Biochemist: The target is CcdB, a bacterial toxin from Pseudomonadota that poisons DNA gyrase, and the binder is an antibody Fv.

The target sequence: MEELSRFDVAEYNGVLMVTVESELLPPDPAVVVIPLLPNYPAVRHLNPELEHDGQHLVLATRLIAAVRRAGLRRVGTVADQGDLVTKAVDVLMAGV

The starting heavy and light chains: VH: EVQLVQSGAEVKKPGASVKVSCKASGYTSMTNYAHWVRQAPGQGLEWIGGINLLNGNTKYRQKFQGRVTMTADTSTSTVYMELSSLRSEDTAVYYCARPVMLFEGGMLIIIIPVWGQGTLVTVSS VL: DVQVTQSPSSLSASVGDRVTITCRSSQSIEPSDLFALFSWYLHKPGKAPQLLIYEATSLASGVPDRFSGSGSGTDFTLTISSLQPEDFATYYCMQDYSIQLTFGQGTKVEIK

Folding the sequences together gives this model.
Amino acid sequence: MEELSRFDVAEYNGVLMVTVESELLPPDPAVVVIPLLPNYPAVRHLNPELEHDGQHLVLATRLIAAVRRAGLRRVGTVADQGDLVTKAVDVLMAGV
Amino acid sequence: EVQLVQSGAEVKKPGASVKVSCKASGYTSMTNYAHWVRQAPGQGLEWIGGINLLNGNTKYRQKFQGRVTMTADTSTSTVYMELSSLRSEDTAVYYCARPVMLFEGGMLIIIIPVWGQGTLVTVSS
Amino acid sequence: DVQVTQSPSSLSASVGDRVTITCRSSQSIEPSDLFALFSWYLHKPGKAPQLLIYEATSLASGVPDRFSGSGSGTDFTLTISSLQPEDFATYYCMQDYSIQLTFGQGTKVEIK
């Protein structure tokens, strides 16, 4: 089981995911993530395009889900693009 | 409906190479990873390796390191596995398999339900 | 590397019998992780493997409820409560660890 920090990119069987939980939460077998998908419709603010490993991928914010930490492998981070992720979550949850 | 269609059966001589293709069609939830698995006569299923279609990164079982090469063509949704320096013990049915995302009860789950039909590779003198 | 030991390697059974197949993983898996990494497949000659159970206990779509999976620690079990004629096949467990797949050696279920 790999340690995951907010805005890390994790992979399981080819699905890339951004971890979006606060780092202040207590440990849990599950983690809340948003998939990064190559052919997903971009939507300004809600589904931003992010760069990871030389690829442009779309944060599929409405597909926010919990996943089991087991089987996830950390493959990077999008912390330098964290404002886009935070904005997307804000749009989803609060409409701003 | 997701389908994986593999190239046809091949007959090869020892020392040759074989390249098997696996084309995906008809889908939305399939991930960007592909696995290759084989079954030799009288043997169990054996994982060969896999490839991430986004970046071309591969992971191979050590047994095949140096003899297997996996590539992908994202424009045609096709993955390839090439096995070189063939020996008689490489005679097997070769399968591709691809993971899919499943959303269940607020959880995202990755499962591997989609397999190609298999490609028989026969290596004989 | 992960090793997965499956038993028995074969068994003979009649229609209606209860069948139990076990797998043990050499990889230590924390209890919270048990179900995410383990699955069961059915395989018949000339056909693609068919997923039966994922996350150790969950039935795949279209799989009859006579199939069930359980597991704890390093030990996992597939149970067929009442064997049907179409269930005579070879069964494999599979563990996914760091995207490396490991299959048990298989259990051939034959007509007695």
């Amino acid at each position: 089981m790999e340690e995951l920090s907010r805005f890390d990119v994790a992979e399981y069987n080819g699905v890339l995911m951004v971890t979006v939980e606060s780092e202040l939460l207590p440990p849990d077998p599950a983690v809340v993530v948003i998939p990064l998908l190559p052919n997903y419709p971009a939507v300004r603010h809600l589904n931003p395009e992010l760069e990871h490993d030389g690829q442009h991928l779309v944060l599929a914010t409405r597909l926010i889900a919990a996943v089991r930490r087991a089987g996830l492998r950390r493959v990077g981070t999008v912390a330098d693009q964290g404002d886009l992720v935070t904005k997307a979550v804000d749009v989803l949850m609060a409409g701003v | 409906e997701v389908q994986l269609v593999q190239s046809g059966a091949e007959v090869k001589k020892p020392g040759a190479s074989v390249k098997v293709s696996c084309k995906a069609s008809g889908y939305t939830s399939m991930t960007n990873y592909a696995h290759w698995v084989r079954q030799a006569p009288g043997q169990g299923l054996e994982w060969i390796g896999g490839i991430n279609l986004l970046n071309g990164n591969t992971k191979y079982r050590q047994k095949f390191q140096g003899r297997v090469t996996m590539t992908a063509d994202t424009s045609t949704s096709t993955v390839y596995m090439e096995l070189s320096s063939l020996r008689s013990e490489d005679t097997a049915v070769y399968y591709c398999a691809r993971p899919v995302m499943l959303f269940e009860g607020g959880m995202l789950i990755i499962i591997i339900p989609v397999w190609g039909q298999g490609t028989l590779v026969t290596v004989s003198s | 590397d992960v090793q997965v030991t499956q038993s028995p390697s074969s068994l003979s059974a009649s229609v209606g019998d209860r069948v139990t197949i076990t797998c043990r993983s050499s990889q230590s898996i924390e209890p919270s992780d048990l179900f995410a990494l383990f699955s069961w497949y059915l395989h018949k000659p000339g056909k693609a493997p068919q997923l039966l159970i994922y996350e150790a206990t969950s039935l795949a779509s279209g799989v009859p409820d006579r199939f069930s999976g359980s597991g704890s620690g390093t030990d996992f079990t597939l149970t067929i409560s009442s064997l049907q004629p179409e269930d005579f096949a070879t069964y494999y467990c599979m563990q996914d660890y760091s995207i490396q797949l490991t299959f048990g050696q298989g259990t051939k279920v034959e007509i007695k």

What site does the antibody cover?

Structural biologist: A patch of strands and adjoining loops, including the target's Glu11 to Met17 and Leu63 to Arg73. Numbering runs sequentially along each chain, without an antibody scheme. The structures and the effect of every substitution are computed predictions, not measurements.

Biochemist: The starting design is our first reference. Its heavy Ile110, in CDR-H3, rests against the target's Tyr12, Asn13 and Val15. How does phenylalanine in place of Ile110 alter the interaction?

Structural biologist: The predicted interaction is diminished, and the mutant has no reliable pose. The spot may be too closely fitted to isoleucine to take a ring.

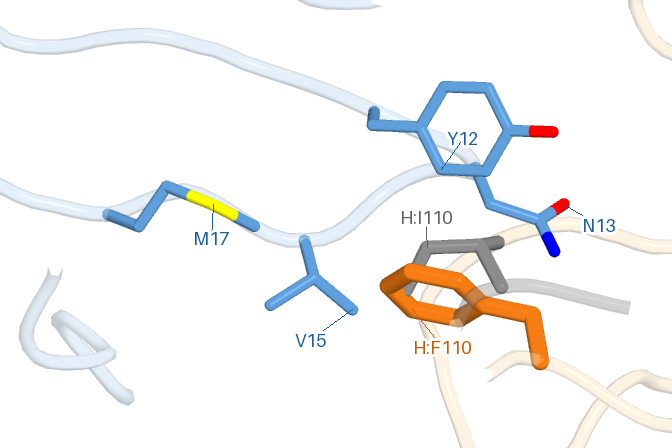
Phenylalanine (orange) in place of heavy Ile110 (gray), with the target's Tyr12, Asn13, Val15 and Met17 in blue. Each close-up shows one of several predicted models, with close polar atoms joined by dashes; the discussion ignores those that don't recur across predictions.

Biochemist: Heavy Leu108 touches the target's Met17 and Val67, and its backbone hydrogen-bonds to that of Ala66. Could aspartate in its place weaken the interaction?

Structural biologist: Yes, it is predicted to weaken it greatly. No dependable pose emerges, probably because burying a charge against nonpolar side chains is costly.

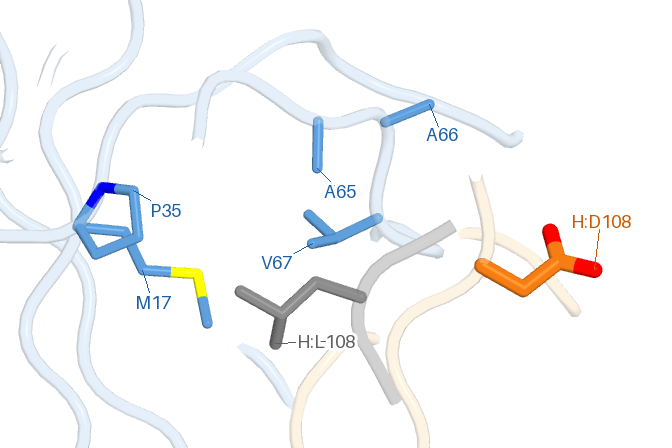
Aspartate in place of heavy Leu108, overlaid on the reference pose by the target's Met17, Ala66 and Val67.

Biochemist: Assume leucine in place of heavy Ile110, against the target's Tyr12, Asn13 and Val15. Is binding predicted to drop?

Structural biologist: Yes, it's predicted to drop sharply, and the placement becomes uncertain. Leucine matches isoleucine in size and greasiness, so where the side chain branches seems to matter.

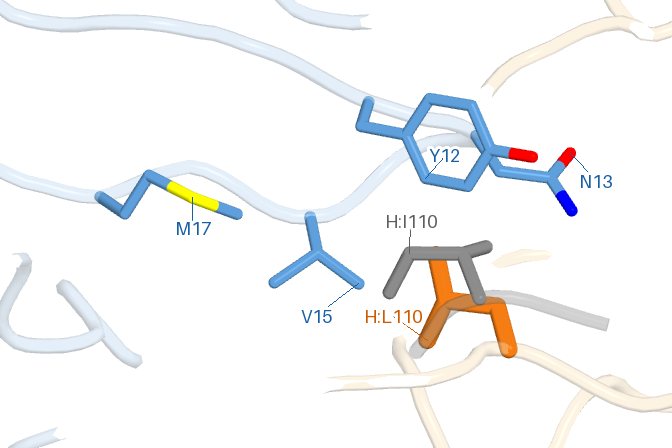
Leucine in place of heavy Ile110, with the target's Tyr12, Asn13 and Val15.

Biochemist: Heavy Asn55, in CDR-H2, only grazes the target's Asp53. What does serine in its place do?

Structural biologist: The modelled interaction is greatly diminished, with no trustworthy pose. So faint a contact doesn't explain the loss.

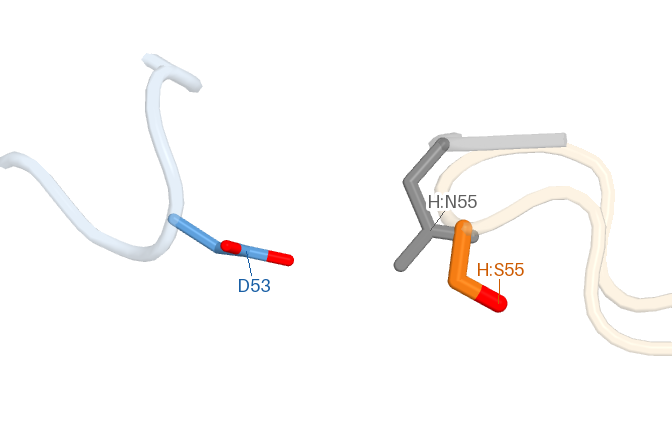
Serine in place of heavy Asn55, with the target's Asp53.

Biochemist: Heavy Ile112, in CDR-H3, just brushes the target's Asn13. Could leucine in its place weaken the interaction?

Structural biologist: Yes, the prediction is much weaker, and the pose is unresolved. The contact hardly accounts for that; perhaps the beta-branched isoleucine helps hold the loop's shape.

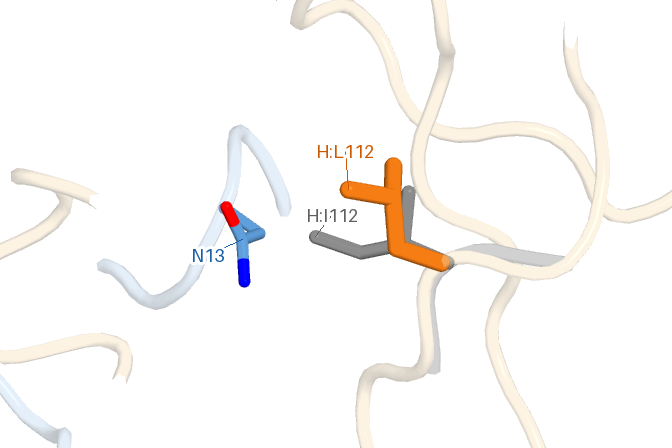
Leucine in place of heavy Ile112, overlaid on the reference pose by the target's Asn13.

Biochemist: Suppose arginine in place of heavy Ile110, on the target's Tyr12, Asn13 and Val15. Is binding predicted to fall?

Structural biologist: Yes, predicted to fall steeply, leaving no convincing pose. A long, charged side chain presumably suits neither the shape nor the largely nonpolar character of this spot.

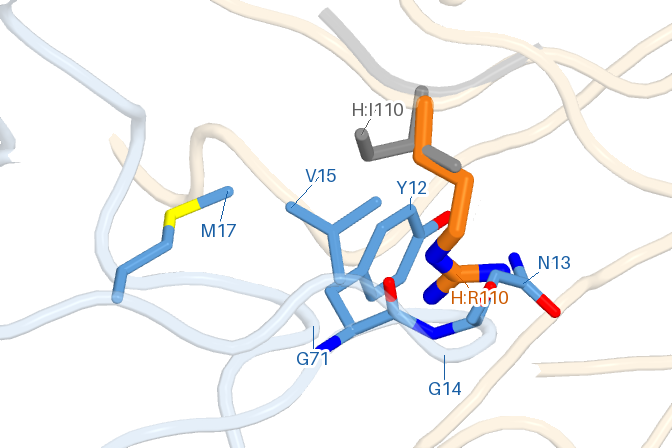
Arginine in place of heavy Ile110, overlaid on the reference pose by the target's Tyr12, Asn13 and Val15.

Biochemist: Heavy Asn52, in CDR-H2, hydrogen-bonds to the target's Glu11. How does leucine in its place alter the interaction?

Structural biologist: It leaves the predicted interaction about the same, so the reference stands. Leucine leans on Glu11 and the pose shifts. Heavy Tyr33 and Phe103 lose the target's Gly14 and Ala65 respectively, and heavy Gly106 loses its backbone bond to the target's Ala66. The asparagine's hydrogen bond appears dispensable.

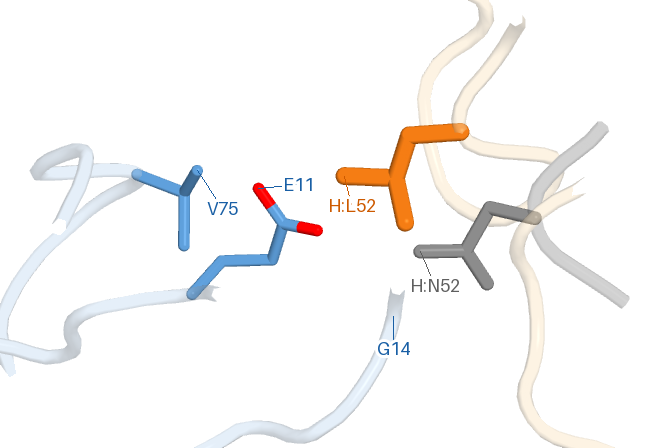
Leucine in place of heavy Asn52, with the target's Glu11 and Gly14.

Biochemist: Light Asp96, in CDR-L3, hydrogen-bonds to the target's Tyr12 and Asn13. Could asparagine in its place weaken the interaction?

Structural biologist: Yes, severe weakening is expected, and no pose is credible. The amide swaps an accepting oxygen for a donor and removes the charge, which may spoil those bonds.

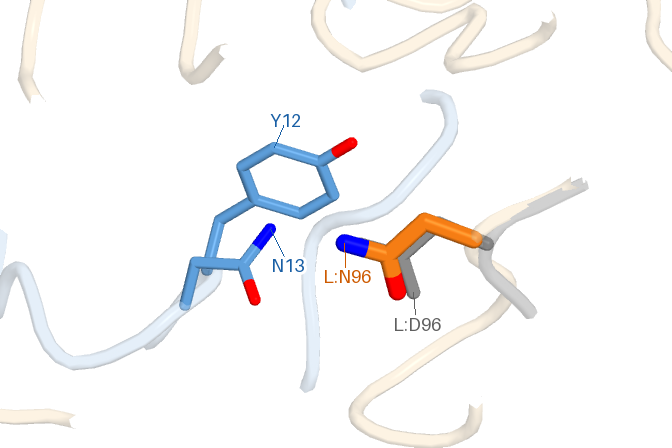
Asparagine in place of light Asp96, overlaid on the reference pose by the target's Tyr12 and Asn13.

Biochemist: Light Phe35, in CDR-L1, has no consistent contact with the target. Assume aspartate in its place. Is binding predicted to drop?

Structural biologist: No, it's predicted to rise, and this mutant becomes the reference. The aspartate has no steady partner either, and heavy His35 loses its hydrogen bond to the target's Asn13, so the contacts don't explain the gain. Attraction toward the target's nearby Arg68 is one possibility.

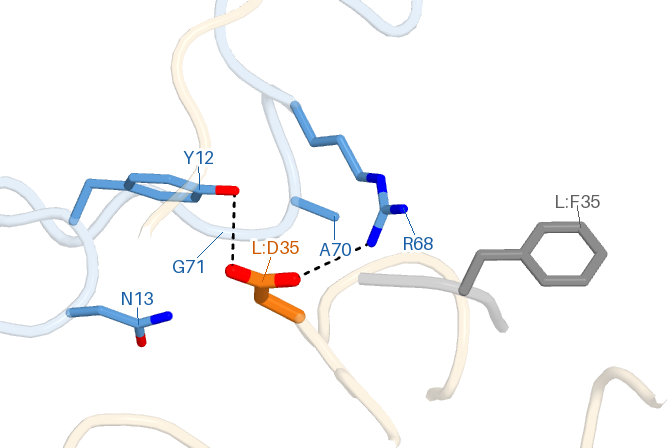
Aspartate in place of light Phe35, with the earlier binder overlaid on the new pose by the target's Arg68 and Ala70.

Biochemist: Light Ser98, in CDR-L3, also lacks a steady contact. How does aspartate in its place change things?

Structural biologist: The predicted interaction is greatly enhanced, and the reference now carries both new aspartates. Light Asp98 just reaches the target's Arg73, while heavy Leu108 slips off the target's Val67. A longer polar side chain near that arginine may help, though the contact is slim for such a gain.

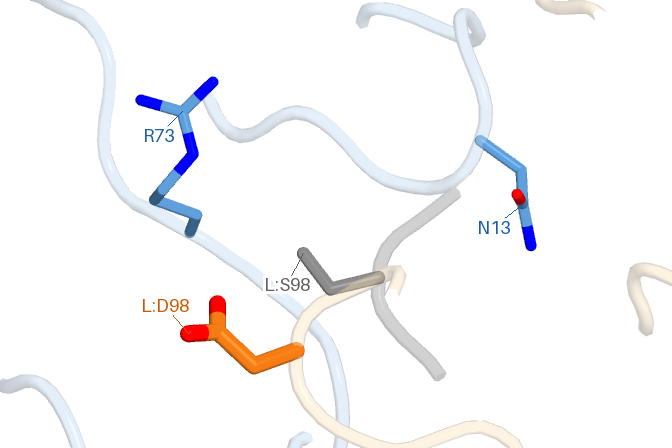
Aspartate in place of light Ser98, with the target's Asn13 and Arg73.

Biochemist: Next door, light Ile99 skims the target's Asn13. Could tyrosine in its place weaken the interaction?

Structural biologist: Yes, it is predicted to weaken it badly, with no settled pose. The ring may be too bulky beside that target loop.

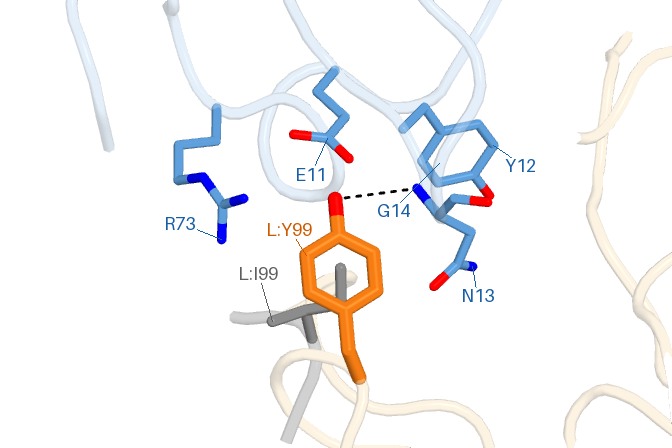
Tyrosine in place of light Ile99, with the target's Glu11, Asn13 and Arg73.

Biochemist: Heavy Mettle aside, consider heavy Met107, which lies along the target's Ala66 and Val67. With leucine in its place, is binding predicted to drop?

Structural biologist: Yes, predicted to drop a long way, and the pose is in doubt. Leucine's forked end may fit poorly against this strand.

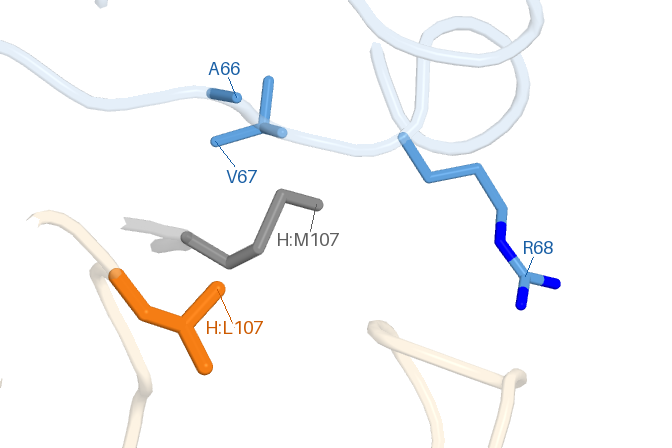
Leucine in place of heavy Met107, with the target's Ala66, Val67 and Arg68.

Biochemist: Heavy Phe103, in CDR-H3, sits on the target's Leu63 and Ala65. How does tyrosine in its place alter the interaction?

Structural biologist: The computed interaction is greatly diminished. Tyrosine keeps Ala65 but trades packing on Leu63 for a hydrogen bond to its backbone. Heavy Leu108 regains the target's Val67, while light Asp35 loses a salt bridge it makes with the target's Arg68 in the current reference. The new bond apparently cannot repay those losses.

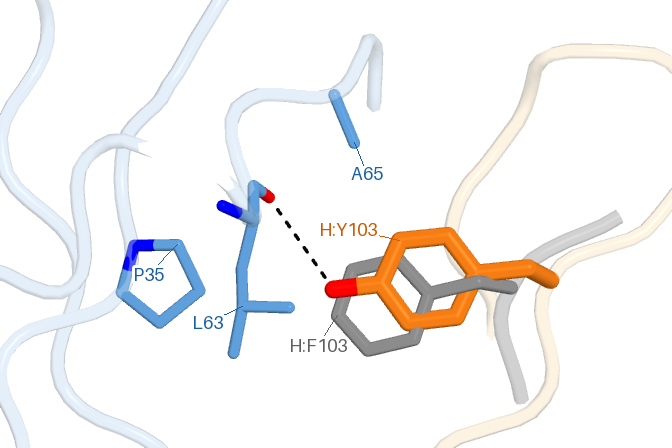
Tyrosine in place of heavy Phe103, with the target's Pro35, Leu63 and Ala65.

Biochemist: Could asparagine in place of light Ile99, with its glancing contact on the target's Asn13, weaken the interaction?

Structural biologist: Unlikely; it is predicted to strengthen it greatly, and it joins the reference. Asparagine hydrogen-bonds to the target's Glu11 and the backbone of Asn13, and light Asp33 gains a salt bridge to the target's Arg68. A compact amide seems to satisfy polar groups that isoleucine cannot, without tyrosine's bulk.

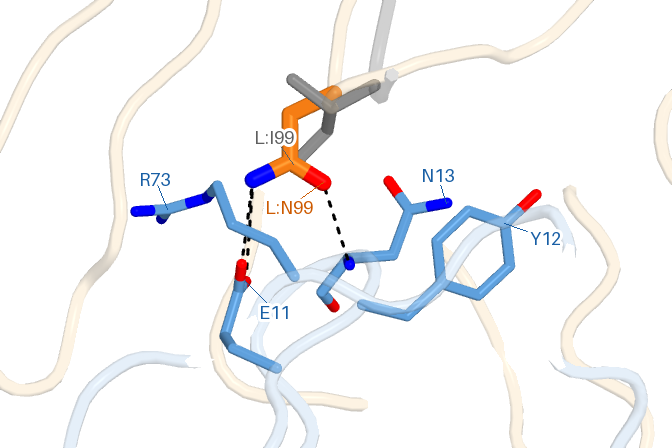
Asparagine in place of light Ile99, with the target's Glu11 and Asn13.

Biochemist: Assume isoleucine in place of light Asp33, the CDR-L1 residue now paired with the target's Arg68. Is binding predicted to drop?

Structural biologist: Yes, predicted to drop heavily. Isoleucine contacts the target's Met1 and Ala70. Light Asp35 also loses Arg68, though light Glu55 picks it up, and heavy Leu108 leaves the target's Met17. The new contacts look like a poor exchange for the aspartates' hold on that arginine.

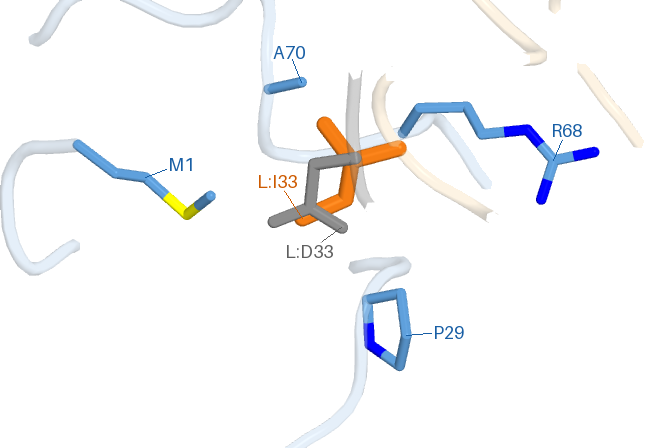
Isoleucine in place of light Asp33, with the target's Met1, Arg68 and Ala70.

Biochemist: Light Leu37, in the same loop, touches the target's Ala70. What does arginine in its place do?

Structural biologist: It leaves the predicted interaction essentially unaltered and isn't kept. Arginine lies against the target's Tyr12 and Ala70 and hydrogen-bonds to the backbone at Arg68 and Ala70. Light Tyr97 gains the target's Ala70 and Gly71, while light Asp96 loses its packing on the target's Tyr12. The cost of stripping water from arginine may cancel the gains.

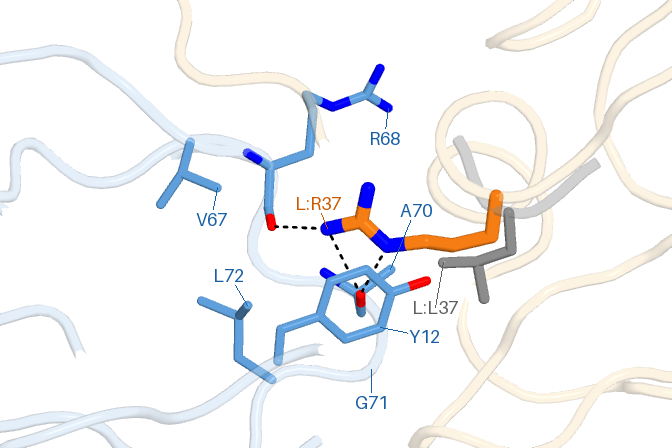
Arginine in place of light Leu37, with the target's Tyr12, Arg68 and Ala70.

Biochemist: Heavy Met107 now spans the target's Ala66, Val67 and Arg68. Could phenylalanine in its place weaken the interaction?

Structural biologist: Unlikely; it is expected to stay similar, so methionine remains. The ring touches only Ala66. Since leucine fares badly here, albeit in an earlier reference, shape may matter more than greasiness alone.

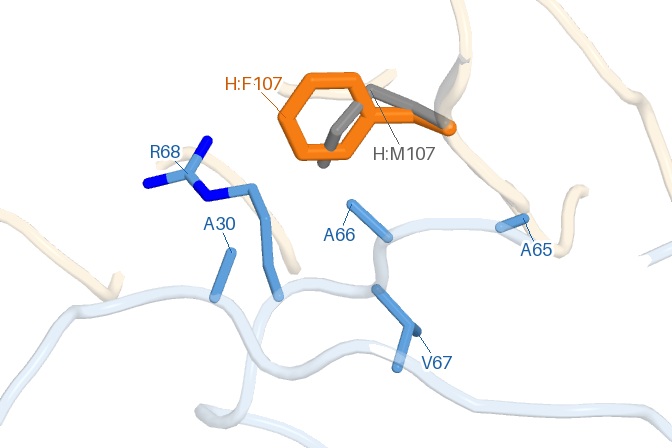
Phenylalanine in place of heavy Met107, with the target's Ala66, Val67 and Arg68.

Biochemist: Light Asp98 now forms a salt bridge with the target's Arg73. Given asparagine in its place, is binding predicted to drop?

Structural biologist: No, it's predicted to stay level, and aspartate stays. Asparagine only brushes Arg73, and light Asp33 loses its bridge to the target's Arg68. The advantage over serine may therefore owe more to size and polarity than to charge.

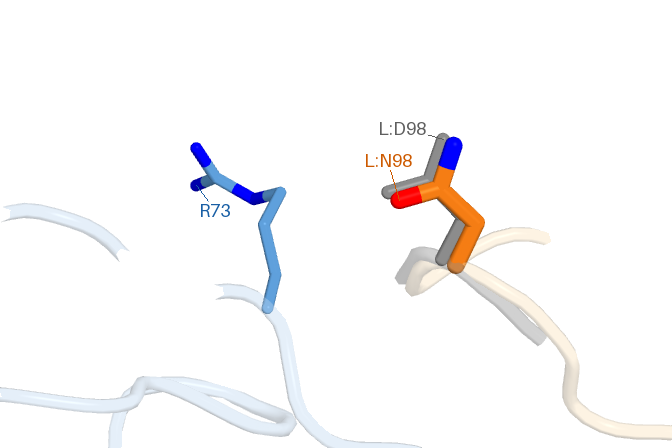
Asparagine in place of light Asp98, with the target's Arg73.

Biochemist: Which design comes out best overall?

Structural biologist: The one with aspartate in place of light Phe35, aspartate in place of light Ser98 and asparagine in place of light Ile99. Its heavy chain is unchanged, its interface is confidently modelled, and it is predicted to be far better than the start.

Its sequences: VH: EVQLVQSGAEVKKPGASVKVSCKASGYTSMTNYAHWVRQAPGQGLEWIGGINLLNGNTKYRQKFQGRVTMTADTSTSTVYMELSSLRSEDTAVYYCARPVMLFEGGMLIIIIPVWGQGTLVTVSS VL: DVQVTQSPSSLSASVGDRVTITCRSSQSIEPSDLDALFSWYLHKPGKAPQLLIYEATSLASGVPDRFSGSGSGTDFTLTISSLQPEDFATYYCMQDYDNQLTFGQGTKVEIK

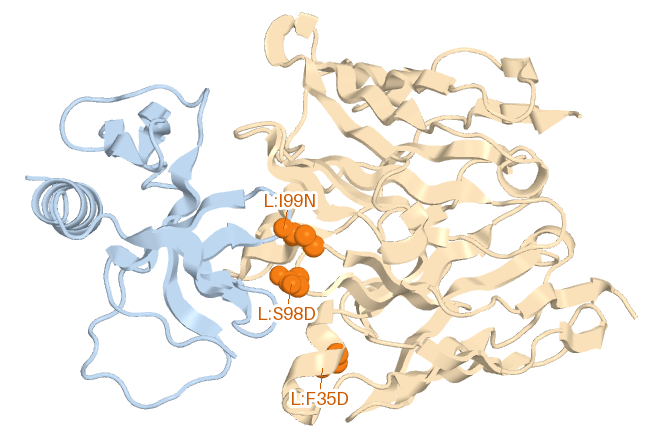
The whole final complex, with the target pale blue, the binder pale orange and the side chains that differ from the start as orange spheres.

Biochemist: So what does this target want from a binder?

Structural biologist: The predictions favor a closely fitted, nonpolar heavy CDR-H3: Phe103 on the target's Leu63 and Ala65, Leu108 on its Met17, and Ile110 on its Tyr12, Asn13 and Val15. The backbones of heavy Gly106 and Leu108 pair with the target's Ala66, with methionine or phenylalanine between them.

From the light chain they favor compact polar side chains: Asp33 and Asp35 around the target's Arg68, Asp96 at its Tyr12 and Asn13, aspartate or asparagine at position 98 near its Arg73, and Asn99 at its Glu11 and Asn13.

They disfavor charge at heavy 108 or 110, a ring at heavy 110, tyrosine at heavy 103 or light 99, and giving up the acid at light 33 or 96. Even mild-looking substitutions, such as leucine at heavy 107, 110 or 112 or serine at heavy 55, carry a large predicted cost.